Substitutions in a nanobody against an archaeal DUF1922 protein

A surface rich in charged and polar side chains poses a chemical problem: water already serves those groups well, and a binder must replace whatever it displaces. This site, on an archaeal DUF1922 domain-containing protein, offered arginines, acids and amides among a few leucines. The binder was a nanobody of 118 residues.

Target sequence: MYVVVSCQRCNNLLLGDTRHRTRACPHCGLRMVLRGRRVLAKTESSQDAVAMIQELKKRDAEES

Starting nanobody: QVQLQESGGGLVQAGGSLRLSCAASGYTISDGNDGWYRQAPGKEREFVAAIDDGGSPDYADSVKGRFTISRDNAKNTVYLQMNSLKPEDTAVYYCAARDLLSNGRFYWGQGTQVTVSS

Structure prediction before any mutation:
Amino acid sequence: MYVVVSCQRCNNLLLGDTRHRTRACPHCGLRMVLRGRRVLAKTESSQDAVAMIQELKKRDAEES
Amino acid sequence: QVQLQESGGGLVQAGGSLRLSCAASGYTISDGNDGWYRQAPGKEREFVAAIDDGGSPDYADSVKGRFTISRDNAKNTVYLQMNSLKPEDTAVYYCAARDLLSNGRFYWGQGTQVTVSS
């Protein structure tokens, strides 16, 4: 399952794969445990996951 | 509509203390990830401190032991207590928040200037 979460440190959005226990933020490098983190979106489809996070990132840019 | 308003900045002598406040409206701070960031002239904005929706704080190494992030849910306000201030802490300090409960949107405040003189 793919999930969109925010980095606790830099607040950039990142995509996590729940088959792995942790994910390093690609923006600041902070390694985070995925379990227990609030999920902003989720999908089983890897193709949909890319579209999903790109749409949420576009929304963030519009609000800044 | 969400607004974040910083206050508490100013001029202070090295070794002094300031407390920054970030008052939120249109957003409940206990439902989000809230943080403080700073930008000095000619430098990129850098992480200072954050507190998640569970109340767990995280700090940049350069401020650990000197700065404390906290939250007052009754006032819907996030604080940054800054002790043992150094001239290197001089920057515009920004509050930022992500609303994790409702829409997941990310918001910035307008910034407050902190100047630490030697």
């Amino acid at each position: 399952m793919y999930v969109v979460v925010s980095c606790q440190r830099c607040n950039n959005l990142l995509l996590g794969d729940t088959r792995h226990r942790t994910r390093a933020c690609p923006h600041c490098g902070l390694r985070m445990v995925l379990r227990g983190r609030r999920v902003l979106a989720k999908t089983e489809s890897s193709q949909d996951a890319v579209a999903m996070i790109q749409e949420l990132k576009k929304r963030d840019a519009e609000e800044s | 509509q969400v607004q974040l308003q910083e206050s508490g900045g100013g001029l202070v002598q090295a070794g002094g203390s300031l407390r920054l406040s970030c008052a939120a409206s249109g957003y409940t701070i206990s439902d989000g990830n809230d943080g403080w960031y700073r930008q000095a002239p000619g430098k990129e904005r850098e992480f200072v401190a954050a507190i998640d929706d569970g109340g767990s704080p995280d700090y940049a190494d350069s401020v650990k032991g000197r700065f404390t992030i906290s939250r007052d849910n009754a006032k819907n306000t996030v604080y940054l207590q800054m002790n043992s201030l150094k001239p290197e802490d001089t920057a515009v300090y920004y509050c930022a928040a992500r609303d994790l409960l409702s829409n997941g949107r990310f918001y910035w405040g307008q910034g407050t200037q902190v100047t630490v003189s030697s």

All structures and binding outcomes here were computed, and none was measured in an experiment. Numbering runs sequentially along each chain, not by an antibody scheme, and every substitution was in the binder.

In the starting model, the nanobody's first two binding loops, CDR1 and CDR2, joined its framework in contacting the target's Gln8, Arg9 and Asn11. CDR3 reached across to the target's Arg38, Arg59, Asp60 and Glu63.

Design 1. The substitutions p.Asn103Tyr and p.Phe106Tyr altered CDR3, where Asn103 had made a backbone hydrogen bond to the target's Arg59 and Phe106 had rested against its Asn11. The predicted outcome was a loss of affinity. No reliable complex emerged, so the added bulk at 103 and the hydroxyl at 106 both remained suspects.

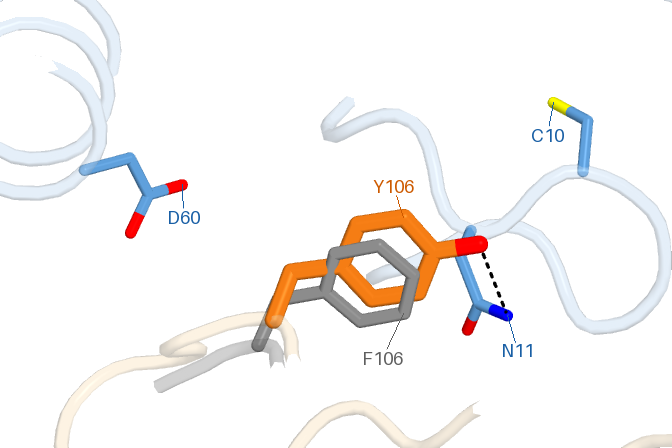
The p.Phe106Tyr substitution near target Cys10, Asn11 and Asp60, with the old side chain gray, the new one orange and target residues blue. Throughout, dashed lines are the polar contacts of just the one model drawn; a bond that most other predictions lack is treated as absent in the text.

Design 2. Here p.Asp58Phe replaced a CDR2 acid that had formed a salt bridge with target Arg9, while p.Phe106Leu replaced the ring beside target Asn11. The models suggested that this variant may well bind more tightly than the starting nanobody, and it became the best design so far. Phe58 lay against the target's Gln8, Arg9 and Leu30, and Leu106 against its Asp60. Nearby hydrogen bonds rearranged, and binder Asp52 gained one to target Gln8. Burying a broad surface may have been worth more than the salt bridge, although neither substitution was tested alone.

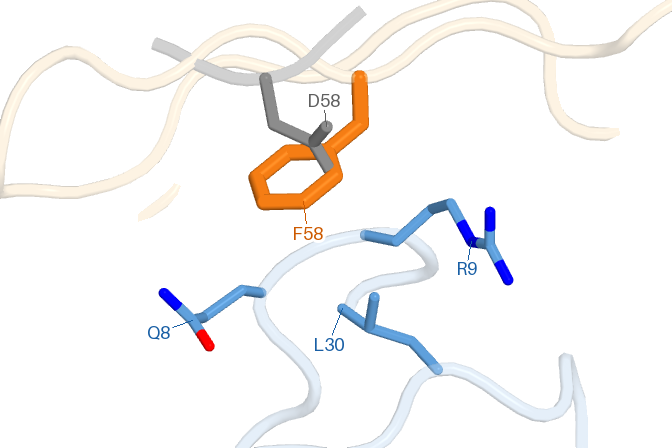
The p.Asp58Phe substitution with target Gln8, Arg9 and Leu30.

Design 3. This design combined p.Phe58Leu, at the new ring contact, with p.Arg98Tyr in CDR3. Arg98 had hydrogen-bonded to the target's Ser6 and Asn11 backbone, leaned on its Leu13 and formed a salt bridge with its Asp60. Following these substitutions, predicted binding was greatly reduced. The variant found no dependable placement. Tyrosine lacks arginine's charge and multiple hydrogen-bond donors, but the smaller side chain at 58 could also have contributed.

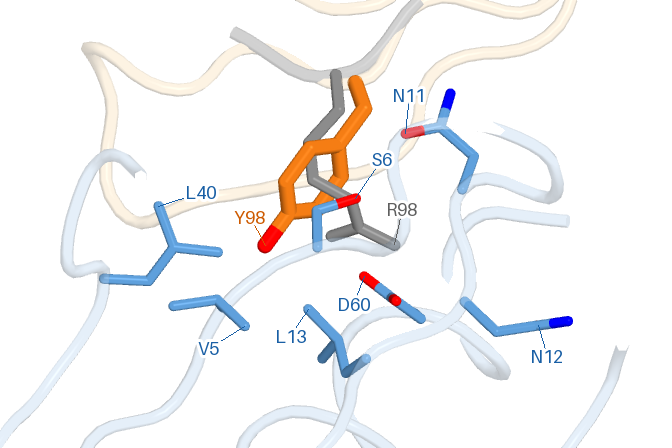
The p.Arg98Tyr substitution, overlaid on the earlier pose, near target Ser6, Asn11, Leu13 and Asp60.

Design 4. Next, p.Phe58Tyr added a hydroxyl to the ring over target Arg9, and p.Arg98Glu reversed the charge facing target Asp60. Checked in silico, the pair looked like a severe downgrade. The binding geometry was uncertain, but an acid at 98 would plausibly have repelled its former partner.

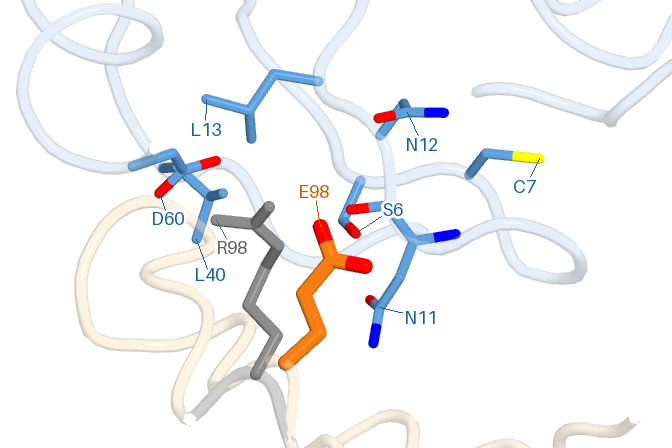
The p.Arg98Glu substitution, overlaid on the earlier pose, near target Ser6, Asn11 and Asp60.

Design 5. With p.Arg98Ser came p.Leu100Met, which changed a CDR3 leucine lying against target Arg38. The prediction was a large loss of affinity, with no trustworthy complex. Serine was probably too short to span Arg98's partners, although methionine's share of the loss was unknown.

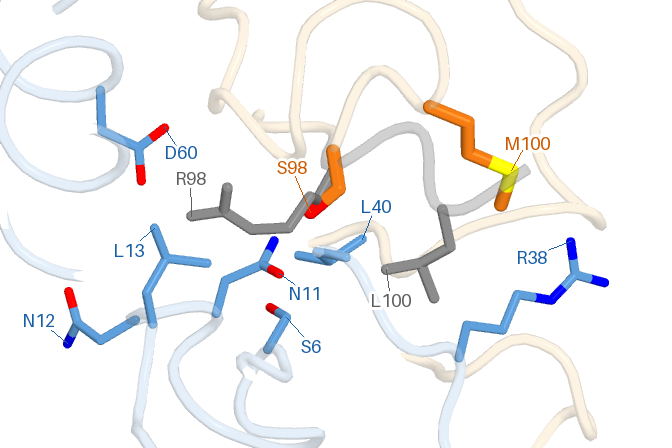
The p.Arg98Ser and p.Leu100Met substitutions, overlaid on the earlier pose, near target Ser6, Arg38 and Asp60.

Design 6. The substitution p.Pro57Ile changed a CDR2 residue that had made no lasting contact with the target. Taken alone, it was predicted to tighten binding, and it was carried forward. Ile57 made no lasting contact either, but binder Asp52 gained a salt bridge to target Arg37, binder Asn33 regained a hydrogen bond to target Asn11, and binder Tyr37 settled against target Cys10. Removing proline's backbone constraint may have let the neighboring residues fit better.

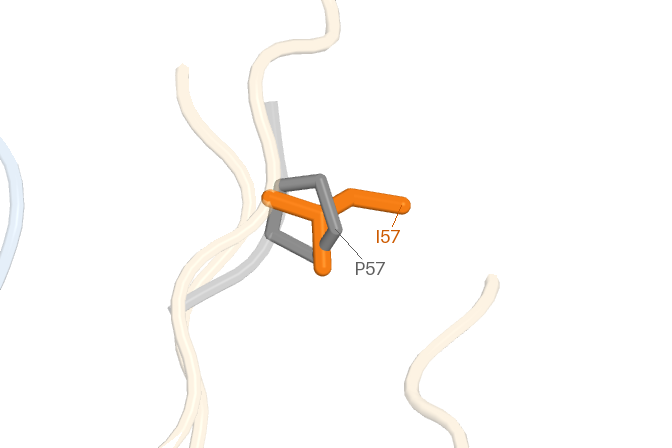
The p.Pro57Ile substitution, with no target residue close enough to be drawn.

Design 7. Two CDR3 residues grew through p.Leu100Tyr and p.Gly104Ala. Leu100 had touched target Arg38, and Gly104 had made a backbone hydrogen bond to target Arg59. After these substitutions, modelled binding was reduced. Tyr100 added hydrogen bonds to the target's Ser6 and Arg37, and Ala104 reached its Leu40. However, binder Arg98 lost its bond to Ser6 and binder Asp52 its bridge to Arg37, so the tyrosine may have competed for partners already in use.

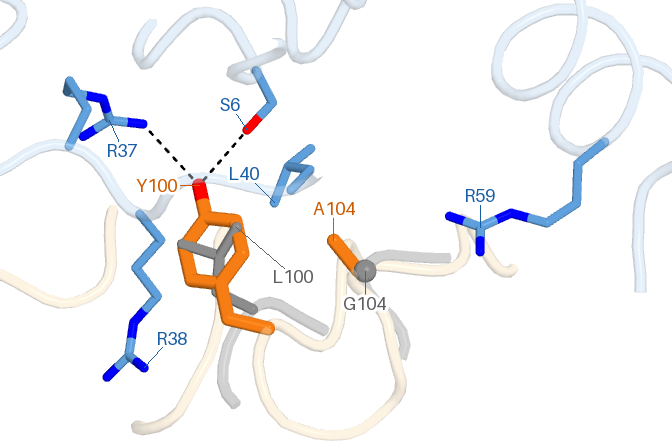
The p.Leu100Tyr and p.Gly104Ala substitutions with target Ser6, Arg37, Arg38, Leu40 and Arg59.

Design 8. This design paired p.Phe58Tyr, over the target's Gln8, Arg9 and Leu30, with p.Leu100Asn, beside its Arg38. In silico, it looked like a downgrade. Tyr58 kept the ring's contacts, but Asn100 only grazed target Ser6 and Arg38, and binder Asn33 and Arg98 each lost a hydrogen bond. A small amide may have covered Arg38 poorly, though the two effects could not be separated.

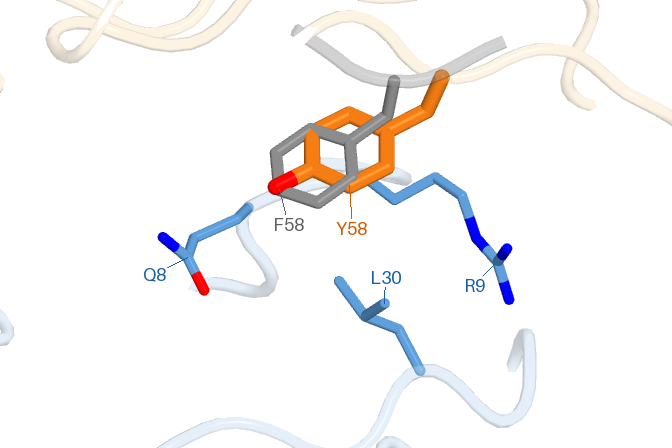
The p.Phe58Tyr substitution with target Gln8, Arg9 and Leu30.

Design 9. The substitutions p.Arg98Gln and p.Arg105His removed two CDR3 arginines. The first had bridged to target Asp60; the second had bridged to target Glu63 while lying against the like-charged target Arg59. The computed outcome was a steep loss of affinity. No convincing complex formed, perhaps because both acids had lost their positive partners.

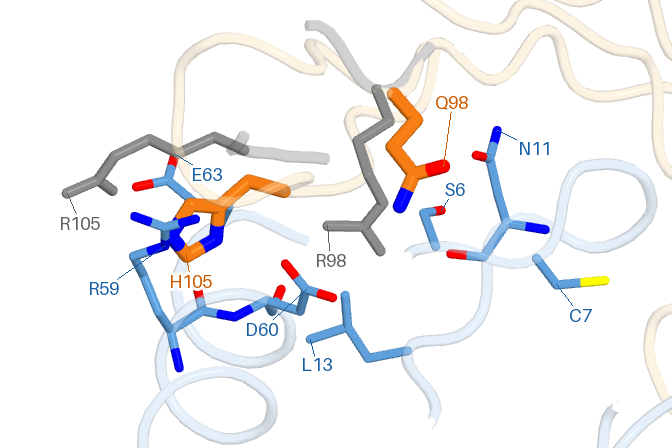
The p.Arg98Gln and p.Arg105His substitutions, overlaid on the earlier pose, near target Arg59, Asp60 and Glu63.

Design 10. Here p.Arg98Tyr and p.Leu100Glu replaced the partners of target Asp60 and Arg38, respectively. By prediction, this variant may well bind far less tightly than the best design so far. Its placement was unresolved. Glutamate could in principle have paired with Arg38, but any such benefit apparently failed to offset the side chains removed.

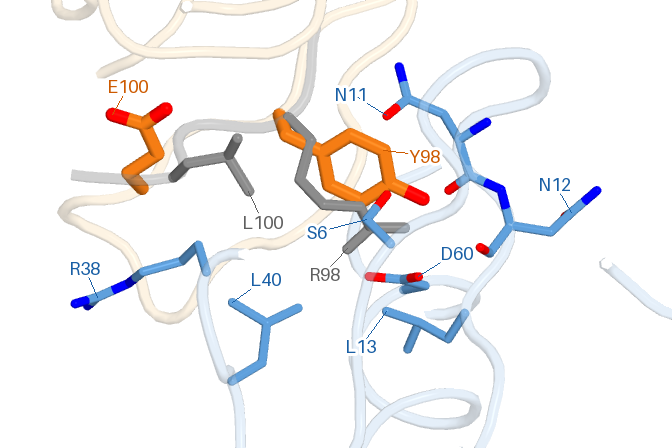
The p.Arg98Tyr and p.Leu100Glu substitutions, overlaid on the earlier pose, near target Ser6, Arg38 and Asp60.

Design 11. In CDR1, p.Asn33Gln lengthened a residue hydrogen-bonded to target Asn11, while p.Gly104Glu put an acid where the binder's backbone had met target Arg59. With both in place, predicted binding fell sharply, and the model could not dock the variant reliably. The longer amide may have overshot its partner, or glutamate may have crowded CDR3.

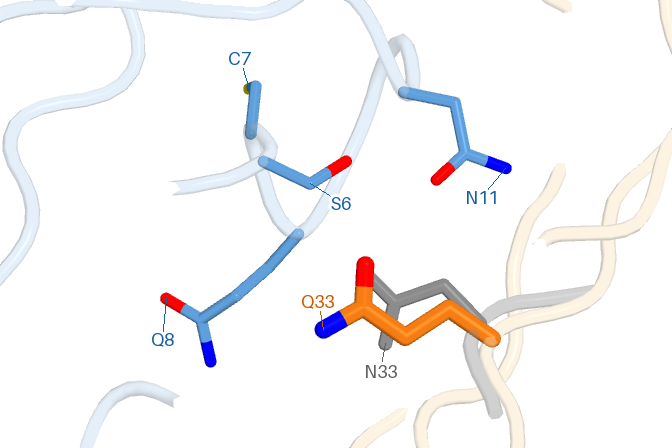
The p.Asn33Gln substitution, overlaid on the earlier pose, near target Gln8 and Asn11.

Design 12. The substitution p.Asn103Thr changed a residue whose backbone had bonded to target Arg59, and p.Leu106Phe restored the original ring where leucine had touched target Asn11 and Asp60. Computationally, this looked like a wash, and the best design so far stood. Thr103 only brushed Arg59, and Phe106 kept the Asn11 contact alone. Either large hydrophobic residue seemed acceptable at 106, unless the two substitutions offset each other.

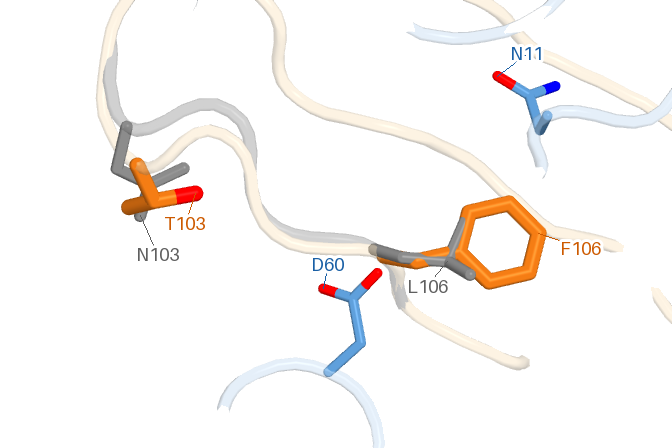
The p.Leu106Phe and p.Asn103Thr substitutions, with target Asn11 and Asp60 drawn.

Design 13. On its own, p.Asn33Glu replaced the CDR1 amide that had hydrogen-bonded to target Asn11. The predicted outcome was a large loss of affinity, and no credible binding arrangement remained. Glutamate is longer, charged and unable to donate a side-chain hydrogen bond. Together with design 11, this suggested a close fit that suited a short, neutral amide.

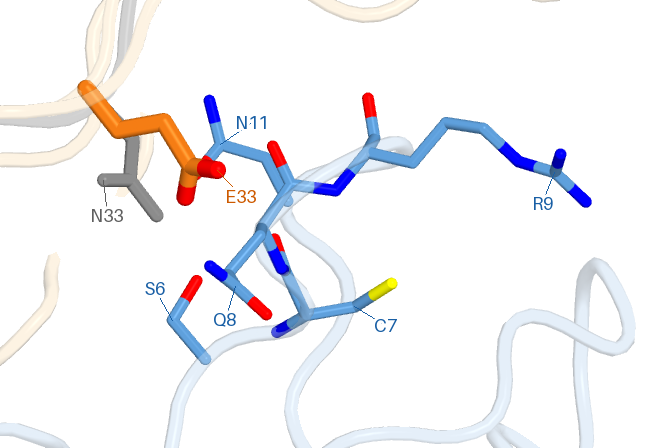
The p.Asn33Glu substitution, overlaid on the earlier pose, near target Gln8, Arg9 and Asn11.

Design 14. Two tyrosines entered through p.Asp52Tyr and p.Leu100Tyr. Asp52, in CDR2, had bonded to the target's Gln8 and Arg37, and Leu100 had rested on its Arg38. The model indicated that this variant may well bind less tightly than the best design so far. Tyr100 bonded to target Ser6 and spread across target Arg38, Val39 and Leu40, but Tyr52 merely leaned on Gln8, and binder Asn33 lost its bonds to target Asn11. The extra packing probably did not repay the lost polar interactions.

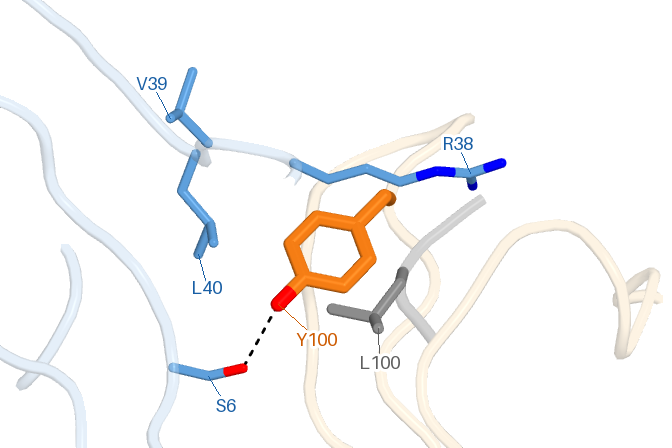
The p.Leu100Tyr substitution with target Ser6, Arg38, Val39 and Leu40.

Design 15. The substitutions p.Ile29Val and p.Leu101Val trimmed a CDR1 residue with no persistent target contact and a CDR3 residue that had skimmed target Arg38. Following this trimming, predicted binding was enhanced, and both valines were kept. The contacts were unchanged and did not explain the gain.

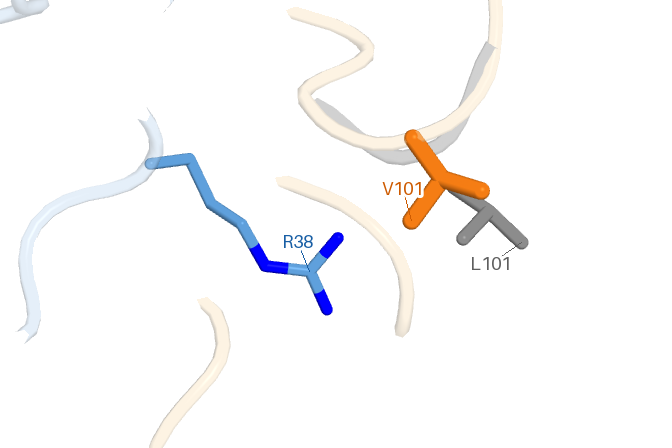
The p.Leu101Val substitution beside target Arg38.

Design 16. This design joined p.Arg98Leu, at the contacts with target Ser6, Asn11, Leu13 and Asp60, to p.Leu100Glu, beside target Arg38. Checked in silico, it looked like a major downgrade, with no well-defined complex. Leucine could offer packing but none of arginine's polar bonds. Every replacement of Arg98 had fared this way, which implicated that residue, although each had come with a second substitution.

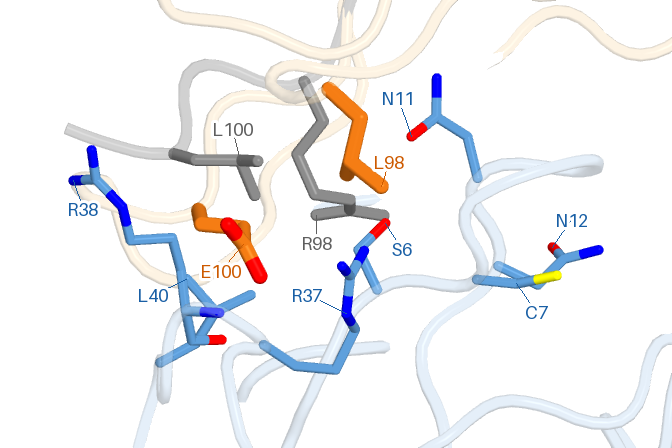
The p.Arg98Leu and p.Leu100Glu substitutions, overlaid on the earlier pose, near target Ser6, Asn11 and Arg38.

Design 17. Here p.Asp34Asn neutralized a CDR1 residue in faint contact with target Asn11, and p.Ser56Ile changed a CDR2 residue that no longer touched the target consistently. The predicted outcome was a gain of affinity, making this the best design so far. Asn34 still only grazed Asn11 and Ile56 found no steady partner, leaving the gain unexplained by contacts.

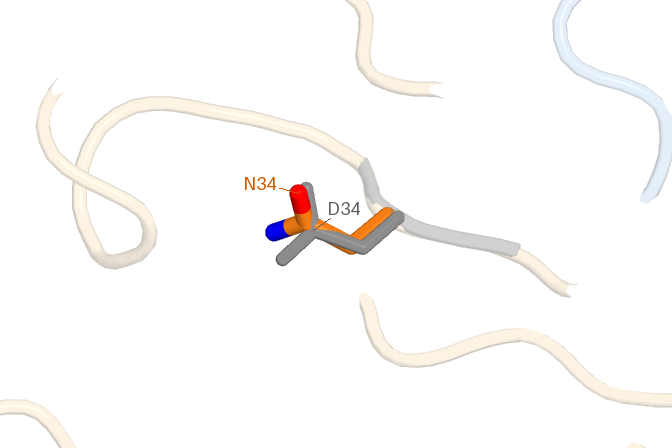
The p.Asp34Asn substitution, with no target residue near enough to be shown.

Design 18. The substitution p.Leu106Ala shortened the side chain lying against target Asn11 and Asp60. Taken alone, it was expected to make binding much weaker. Ala106 made a backbone hydrogen bond to Asp60 but lost the packing, and binder Asn33 lost its backbone bond to Asn11. Since leucine and phenylalanine had both been accommodated, this position probably needed hydrophobic bulk.

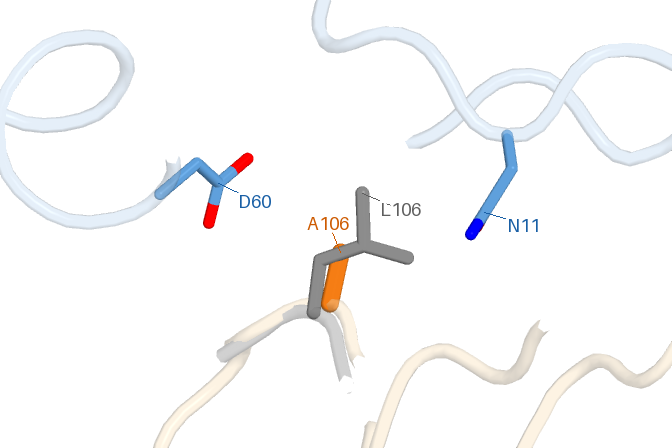
The p.Leu106Ala substitution with target Asn11 and Asp60.

Design 19. This time p.Phe58Tyr was made alone, on the ring covering the target's Gln8, Arg9 and Leu30. Following the substitution, computed binding was reduced. Tyr58 kept the packing and added a hydrogen bond to Gln8, but binder Asp52 lost its salt bridge to target Arg37. The hydroxyl may have disturbed the neighboring polar network, or cost more to strip of water than its bond returned.

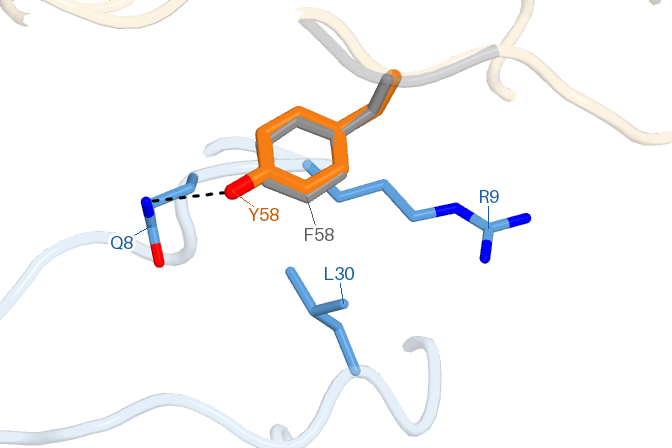
The p.Phe58Tyr substitution beside target Gln8, Arg9 and Leu30.

The best overall was design 17, which carried p.Ile29Val, p.Asp34Asn, p.Ser56Ile, p.Pro57Ile, p.Asp58Phe, p.Leu101Val and p.Phe106Leu. It had a confidently modelled interface and was predicted to bind far better than the starting nanobody.

Final nanobody: QVQLQESGGGLVQAGGSLRLSCAASGYTVSDGNNGWYRQAPGKEREFVAAIDDGGIIFYADSVKGRFTISRDNAKNTVYLQMNSLKPEDTAVYYCAARDLVSNGRLYWGQGTQVTVSS

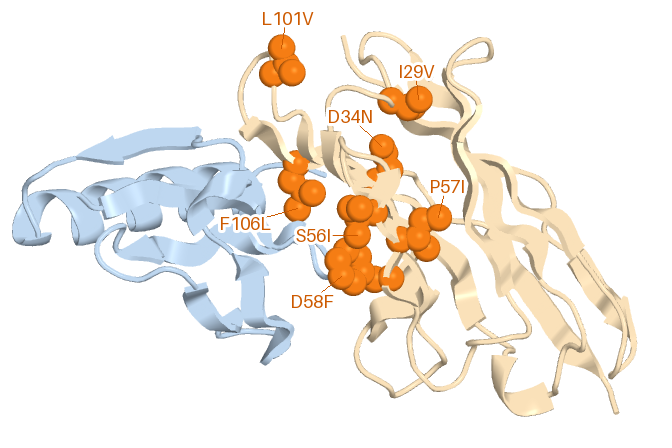
The final complex, with the target pale blue, the binder pale orange and side chains that differ from the start as orange spheres.

For this target, the predictions favored a polar network flanked by hydrophobic side chains. At its center were the binder's Arg98, linking target Ser6, Asn11, Leu13 and Asp60, and the binder's short, neutral Asn33, facing target Asn11. Binder Asp52 and Arg105 supplied opposite charges for target Arg37 and Glu63. Around them, the models preferred phenylalanine at 58 over target Gln8, Arg9 and Leu30, leucine at 100 against target Arg38, and leucine or phenylalanine at 106. Framework Tyr37 and Phe47 helped hold the target's Arg9 loop. Gains also came from positions with little direct contact, most clearly isoleucine in place of proline at 57.

The predictions argued against replacing Arg98, placing a longer or acidic side chain at 33, shrinking 106 to alanine, and adding tyrosines whose new contacts came at the expense of established bonds.